How can an antibody grip a surface that mixes exposed backbone, greasy side chains and charges of both signs? Backbone needs hydrogen-bond partners, hydrophobic groups need cover, and charges are costly to take out of water. This site, formed by strands, loops and a helix of a DUF2188 domain-containing protein from Caulobacterales, poses all these problems together. Every structure and outcome here comes from computed predictions of the interface, with no affinity measured.

The target sequence: MPTYRAYRLDADREFRSGVWIDARNDLDAVQRAEELCDPATPFVEVRKADRVIDEVDCEEVAEEKPSVSRSGSRGVA

The starting antibody Fv: VH: QVQLVQSGAEVKKPGASVKVSCKASGYTFTSFLMHWVRQAPGQGLEWMGWIFPSDGETNFAQIFQGRVTLTRDTSISTAYMDLNRLKSDDTAVYYCARTLLLRPGIYTDGMDVWGAGTTVTVSS VL: DIQMTQSPSSLSASVGDRVTITCQASQDVYDELNWYQQQPGKAPKLLIYDATSLQTGVPSRFSGSGSGTDFTFTISSLQPEDIGTYYCQQTFSPFTFGGGTKLEIK

Numbering runs sequentially along each chain. Antibody residues are marked heavy or light, and unmarked residues are the target's. Each variant is made from the running best, initially this Fv, and compared with it.

What happens with light Tyr30→Val and light Asp31→Glu? The tyrosine rests against Phe15 and Arg16, while the aspartate holds Arg16 through packing, a salt bridge and a backbone hydrogen bond. The pair is predicted to impair binding severely, and no reliable pose emerges. Since glutamate keeps the charge, losing the ring is the likelier cause.

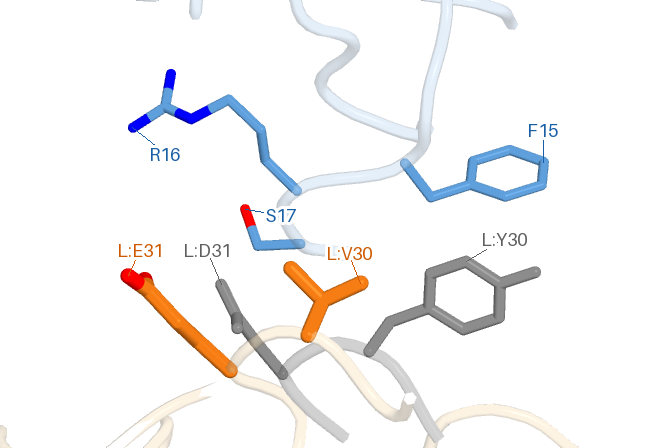
Light Tyr30→Val and Asp31→Glu beside Phe15 and Arg16, with old side chains gray, new ones orange and target residues blue. Each close-up shows one of several predicted models, with close polar atoms joined by dashes; the text counts only contacts that most of the models share.

How about heavy Ile106→Asp with light Phe92→Tyr? The isoleucine nestles among Val19, Arg32 and Leu36, and the phenylalanine meets Phe15. This variant is expected to hurt badly, leaving the antibody's placement uncertain. Burying a carboxylate against valine and leucine is probably expensive, though the added hydroxyl may contribute.

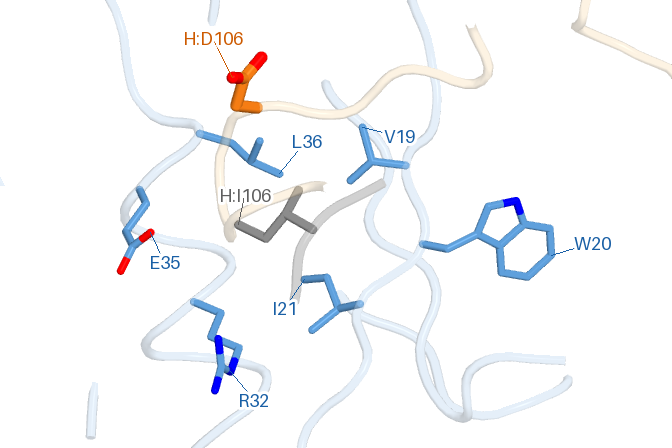
Heavy Ile106→Asp, overlaid on the earlier pose, near Val19, Arg32 and Leu36.

Does heavy Ile106→Asp fare differently alongside heavy Leu102→Ile and Asp109→Glu? The leucine grazes Val19, and the original aspartate hydrogen-bonds to Trp20. The combination is predicted to be very damaging. It yields no dependable contacts, but the swap shared with the previous variant again suggests a misplaced charge.

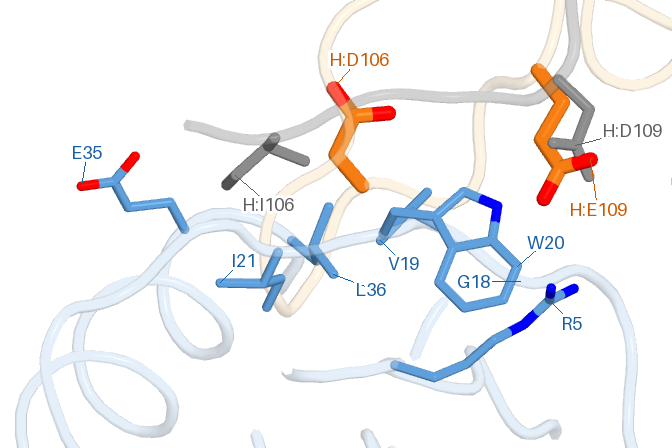
Heavy Asp109→Glu and Ile106→Asp on the earlier pose, with Arg5, Val19, Trp20 and Leu36.

What follows from heavy Leu33→Val and Tyr107→Leu? The old leucine only brushes Trp20, whereas the tyrosine lies against it and pairs with its backbone. These swaps are predicted to be very harmful, with no convincing complex. Leucine can make the same backbone bond, so the aromatic ring may be what steadies this stretch of loop.

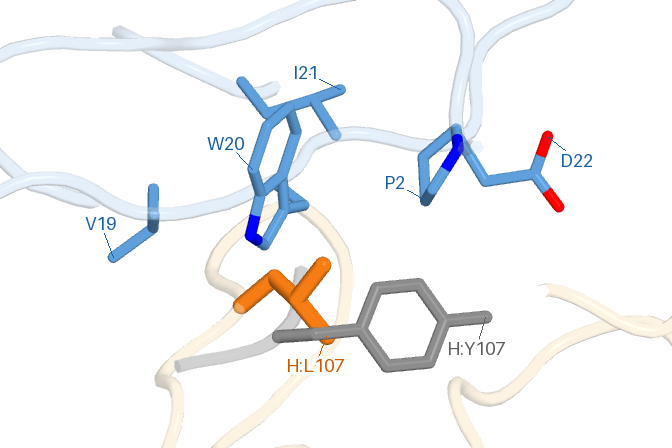
Heavy Tyr107→Leu, superimposed on the earlier pose, near Trp20 and Asp22.

Where do heavy Leu102→Met, heavy Asp109→Gly and light Tyr30→His lead? They alter, respectively, the faint contact with Val19, the hydrogen bond to Trp20 and the packing against Phe15 and Arg16. Together they are expected to hurt greatly, and the pose becomes unreliable. Glycine may loosen the heavy CDR3 loop, but no single swap can be blamed.

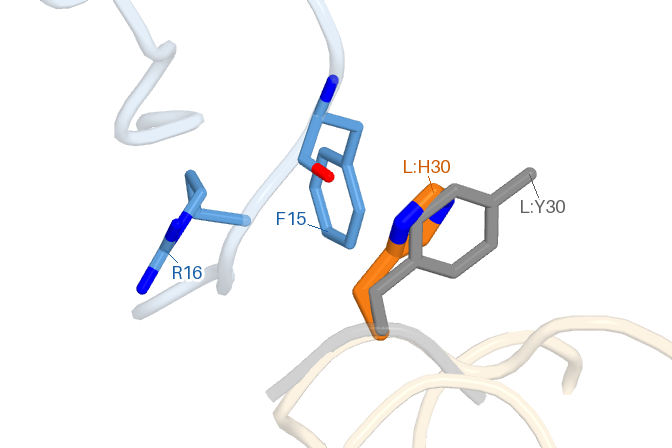
Light Tyr30→His beside Phe15 and Arg16.

What if the residues by Trp20 change instead through heavy Leu33→Tyr and Tyr107→Arg? This is predicted to impair binding sharply, without a trustworthy arrangement to inspect. Removing the ring from heavy position 107 is again a plausible cause, as is crowding by the new tyrosine.

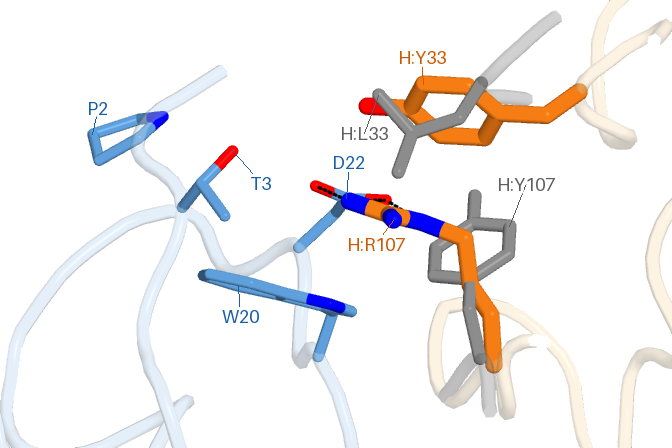
Heavy Tyr107→Arg and Leu33→Tyr with Pro2, Trp20 and Asp22.

How does the site respond to heavy Asp55→Arg, Leu102→Phe and Gly105→Val? The aspartate and leucine skim Met1 and Val19, respectively, and the glycine pairs with the backbone of Asp22. The variant is predicted to be highly damaging and cannot be placed with confidence. Valine branches close to the backbone and might distort that pairing, although the charge reversal or larger ring could also be responsible.

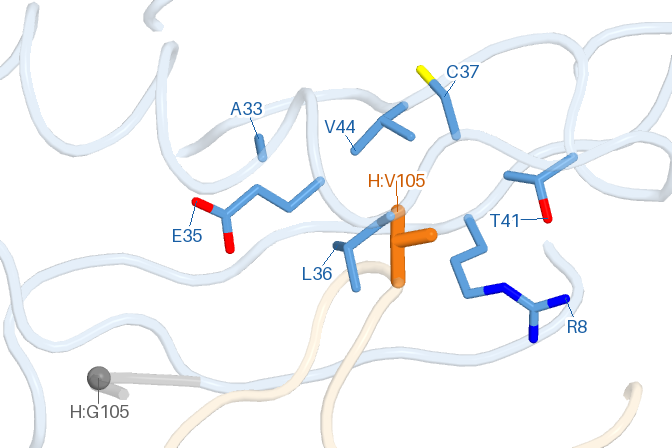
Heavy Gly105→Val, laid over the earlier pose, with Glu35, Leu36 and Cys37.

What comes of heavy Ile106→Phe with light Asp31→Pro? The isoleucine sits against Val19, Arg32 and Leu36, and the aspartate grips Arg16. The pair is expected to hurt severely, and no clear pose results. Proline has neither a negative charge nor a backbone NH to offer, and phenylalanine may fit poorly in the isoleucine's space.

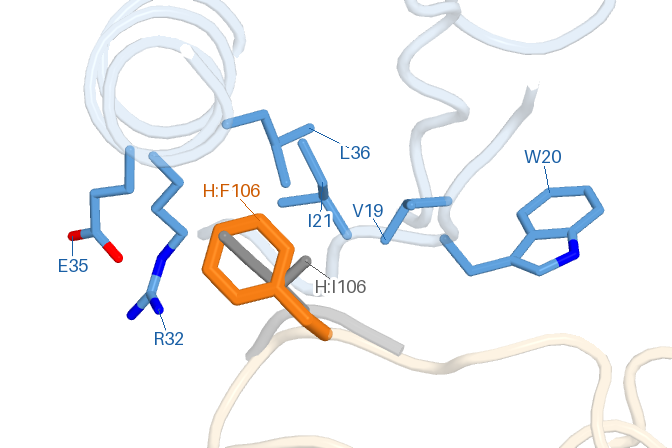
Heavy Ile106→Phe among Val19, Ile21, Arg32 and Leu36.

And heavy Gly105→His with light Tyr30→His and Asp31→Glu? The glycine meets Asp22 through backbone alone, while the light residues between them cover Phe15 and Arg16. This variant is predicted to improve binding and becomes the running best.

Heavy His105 keeps the backbone bond and adds packing against Asp22 and Arg32, although heavy Pro104 loses its backbone bond to Arg32. Light His30 retains the ring's packing and gains a hydrogen bond to the Phe15 backbone, while light Glu31 preserves the hold on Arg16. The added contacts probably explain the gain. Both light swaps appeared earlier in unfavorable combinations, so a group's result need not apply to each member.

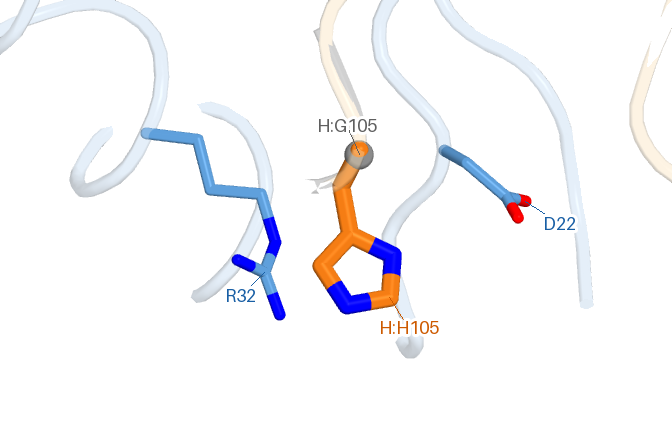
Heavy Gly105→His beside Asp22 and Arg32.

What do the amides of heavy Ile106→Gln and Tyr107→Asn do? The isoleucine now contacts Val19 and Leu36, and the tyrosine still packs and pairs with Trp20. The swaps are predicted to be very harmful, giving no credible pose. Polar amides probably make poor substitutes for the hydrophobic surface removed.

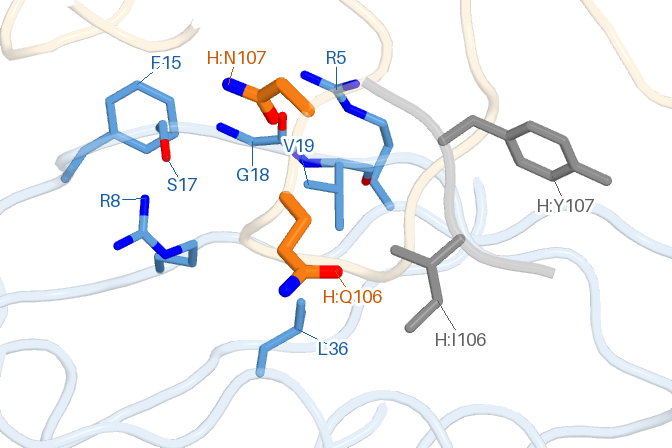
Heavy Tyr107→Asn and Ile106→Gln on the earlier pose, with Gly18, Val19 and Leu36.

How do heavy Arg103→Ser and His105→Gln compare? The arginine scarcely reaches Glu35, while the histidine pairs with Asp22 and leans on it and Arg32. The change is predicted to be advantageous, and both swaps carry forward.

The serine remains marginal. Glutamine keeps the histidine's contacts and adds hydrogen bonds to Asp28 and the Asp22 backbone. Elsewhere, heavy Leu33 and heavy Trp50 gain packing against Met1, and heavy Phe52 against Pro2. A flexible amide seems well suited to these oxygen-rich partners, though its effect is not isolated.

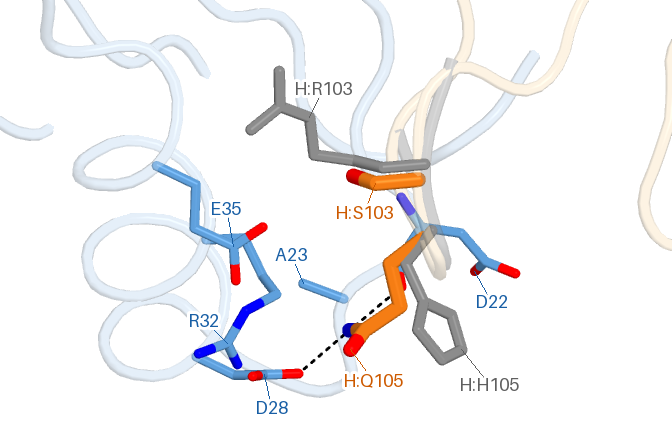
Heavy His105→Gln and Arg103→Ser with Asp22, Asp28, Arg32 and Glu35.

What should we expect from heavy Thr99→Asn and light Asp50→His? The threonine has no lasting contact with the target, and the aspartate just brushes Ser17. The pair is predicted to be helpful and joins the running best.

The asparagine also makes no steady contact, but light His50 rests on Ser17 and hydrogen-bonds to it and to the Gly18 backbone. Heavy Thr108 gains a bond to that backbone too. Meanwhile, heavy Phe52 leaves Pro2, and heavy Asp109 loses a salt bridge to Arg5 and its bond to Trp20. Closer engagement of the strand plausibly outweighs these losses.

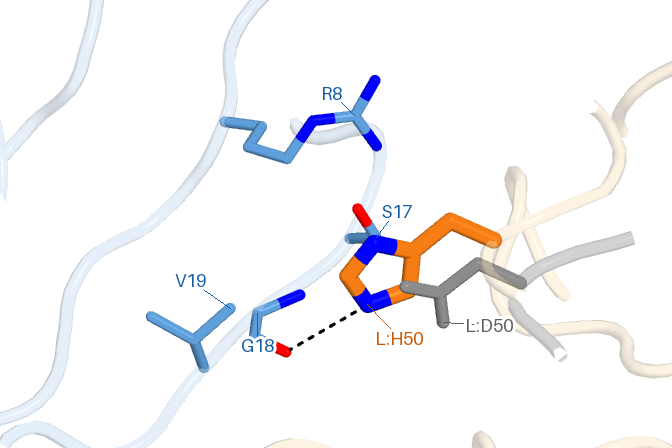
Light Asp50→His near Arg8, Ser17 and Gly18.

What is the effect of heavy Ile106→Met with light His50→Gln? The isoleucine touches Val19, Arg32 and Leu36, and the histidine engages Ser17 and Gly18. This variant is expected to hurt, so the running best stays.

Methionine keeps the old partners and also reaches Ile21 and Glu35. Glutamine holds Ser17 but trades the Gly18 bond for one to Arg8. Heavy Leu102 settles against Val19, and heavy Asp109 regains Arg5. These broader contacts do not readily explain the result; the lost bond to Gly18 or methionine's flexibility may matter more.

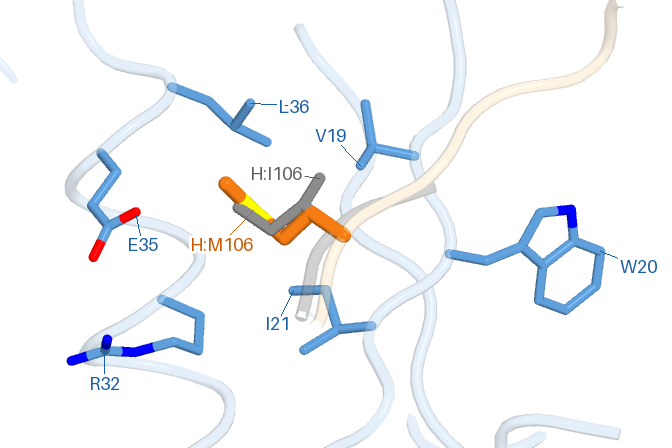
Heavy Ile106→Met among Val19, Ile21, Arg32, Glu35 and Leu36.

Do heavy Glu57→Leu and Ile106→Leu make a difference? The glutamate only skirts Met1, while the isoleucine lies between strand and helix at Val19, Arg32 and Leu36. The pair is predicted to impair binding greatly, with no secure pose. Even a shifted branch point may spoil the fit, although removing the glutamate's charge could contribute.

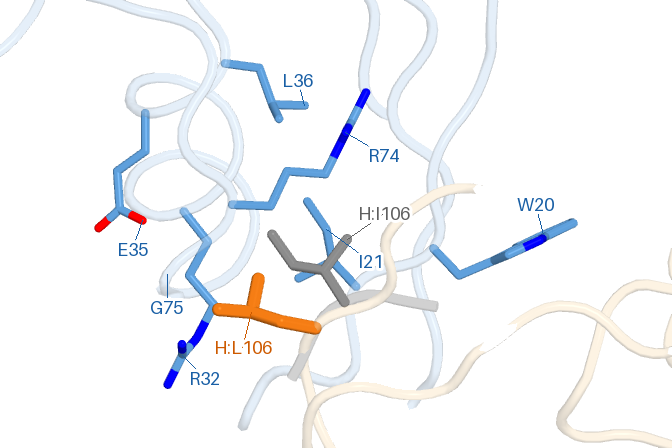
Heavy Ile106→Leu near Ile21, Arg32 and Leu36.

What about heavy Ile106→Trp and light His50→Thr? These replace that same isoleucine and the ring bonded to Ser17 and Gly18. They are predicted to be severely damaging, leaving the contacts unresolved. Tryptophan is probably too bulky, and threonine may be too short to span the histidine's partners.

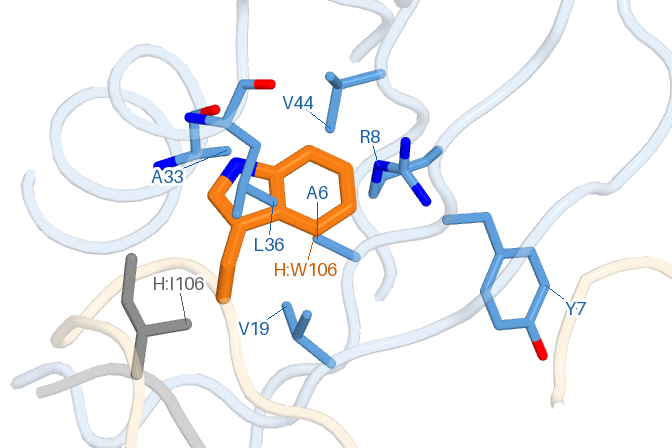
Heavy Ile106→Trp, overlaid on the earlier pose, with Val19, Ala33 and Leu36.

How do heavy Gln105→Asn and Tyr107→Ile fare? The glutamine bonds to Asp22 and Asp28 and lies against Arg32, while the tyrosine pairs with the Trp20 backbone. The variant is expected to hurt badly, and its placement is doubtful. The shorter amide may miss its partners, and isoleucine may support the loop less well than a ring does.

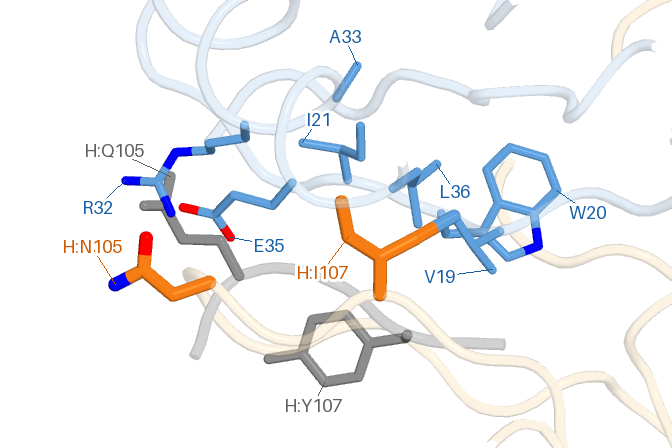
Heavy Gln105→Asn and Tyr107→Ile with Trp20, Ile21 and Arg32.

The best design overall carries heavy Asn99, Ser103 and Gln105 together with light His30, Glu31 and His50. These swaps are predicted to improve binding greatly over the start, and the modelled interface is confident.

Its sequence: VH: QVQLVQSGAEVKKPGASVKVSCKASGYTFTSFLMHWVRQAPGQGLEWMGWIFPSDGETNFAQIFQGRVTLTRDTSISTAYMDLNRLKSDDTAVYYCARNLLLSPQIYTDGMDVWGAGTTVTVSS VL: DIQMTQSPSSLSASVGDRVTITCQASQDVHEELNWYQQQPGKAPKLLIYHATSLQTGVPSRFSGSGSGTDFTFTISSLQPEDIGTYYCQQTFSPFTFGGGTKLEIK

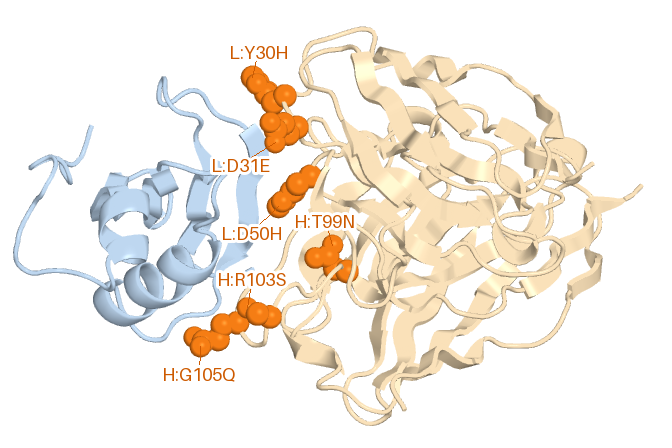
The whole final complex, with the target pale blue, the antibody pale orange and side chains that differ from the start as orange spheres.

What does this target want, then? The predictions favor a binder that follows its backbone from Phe15 to Asp22 with hydrogen bonds and fits side chains closely around them. On the light chain, that means rings able to hydrogen-bond at positions 30 and 50, as histidine does, and an acid at 31, where glutamate pairs with Arg8 and Arg16. Light Glu32 bonds to the Gly18 backbone, and light Phe92 covers Phe15.

On the heavy chain, they favor a long amide at 105 to reach Asp22 and Asp28, isoleucine at 106 against Val19, Arg32 and Leu36, and tyrosine at 107, although its final contact with Trp20 is through backbone alone. Heavy Thr108 supports the strand at Gly18 and Val19, and heavy Phe52 covers Met1.

The predictions argue against charge, polarity or a different shape at heavy 106, loss of the ring at heavy 107 or light 30, valine or asparagine at heavy 105, and proline at light 31. Because every swap comes with others, these cautions are firmest at heavy 106 and 107, where varied replacements all accompany poorer predicted binding.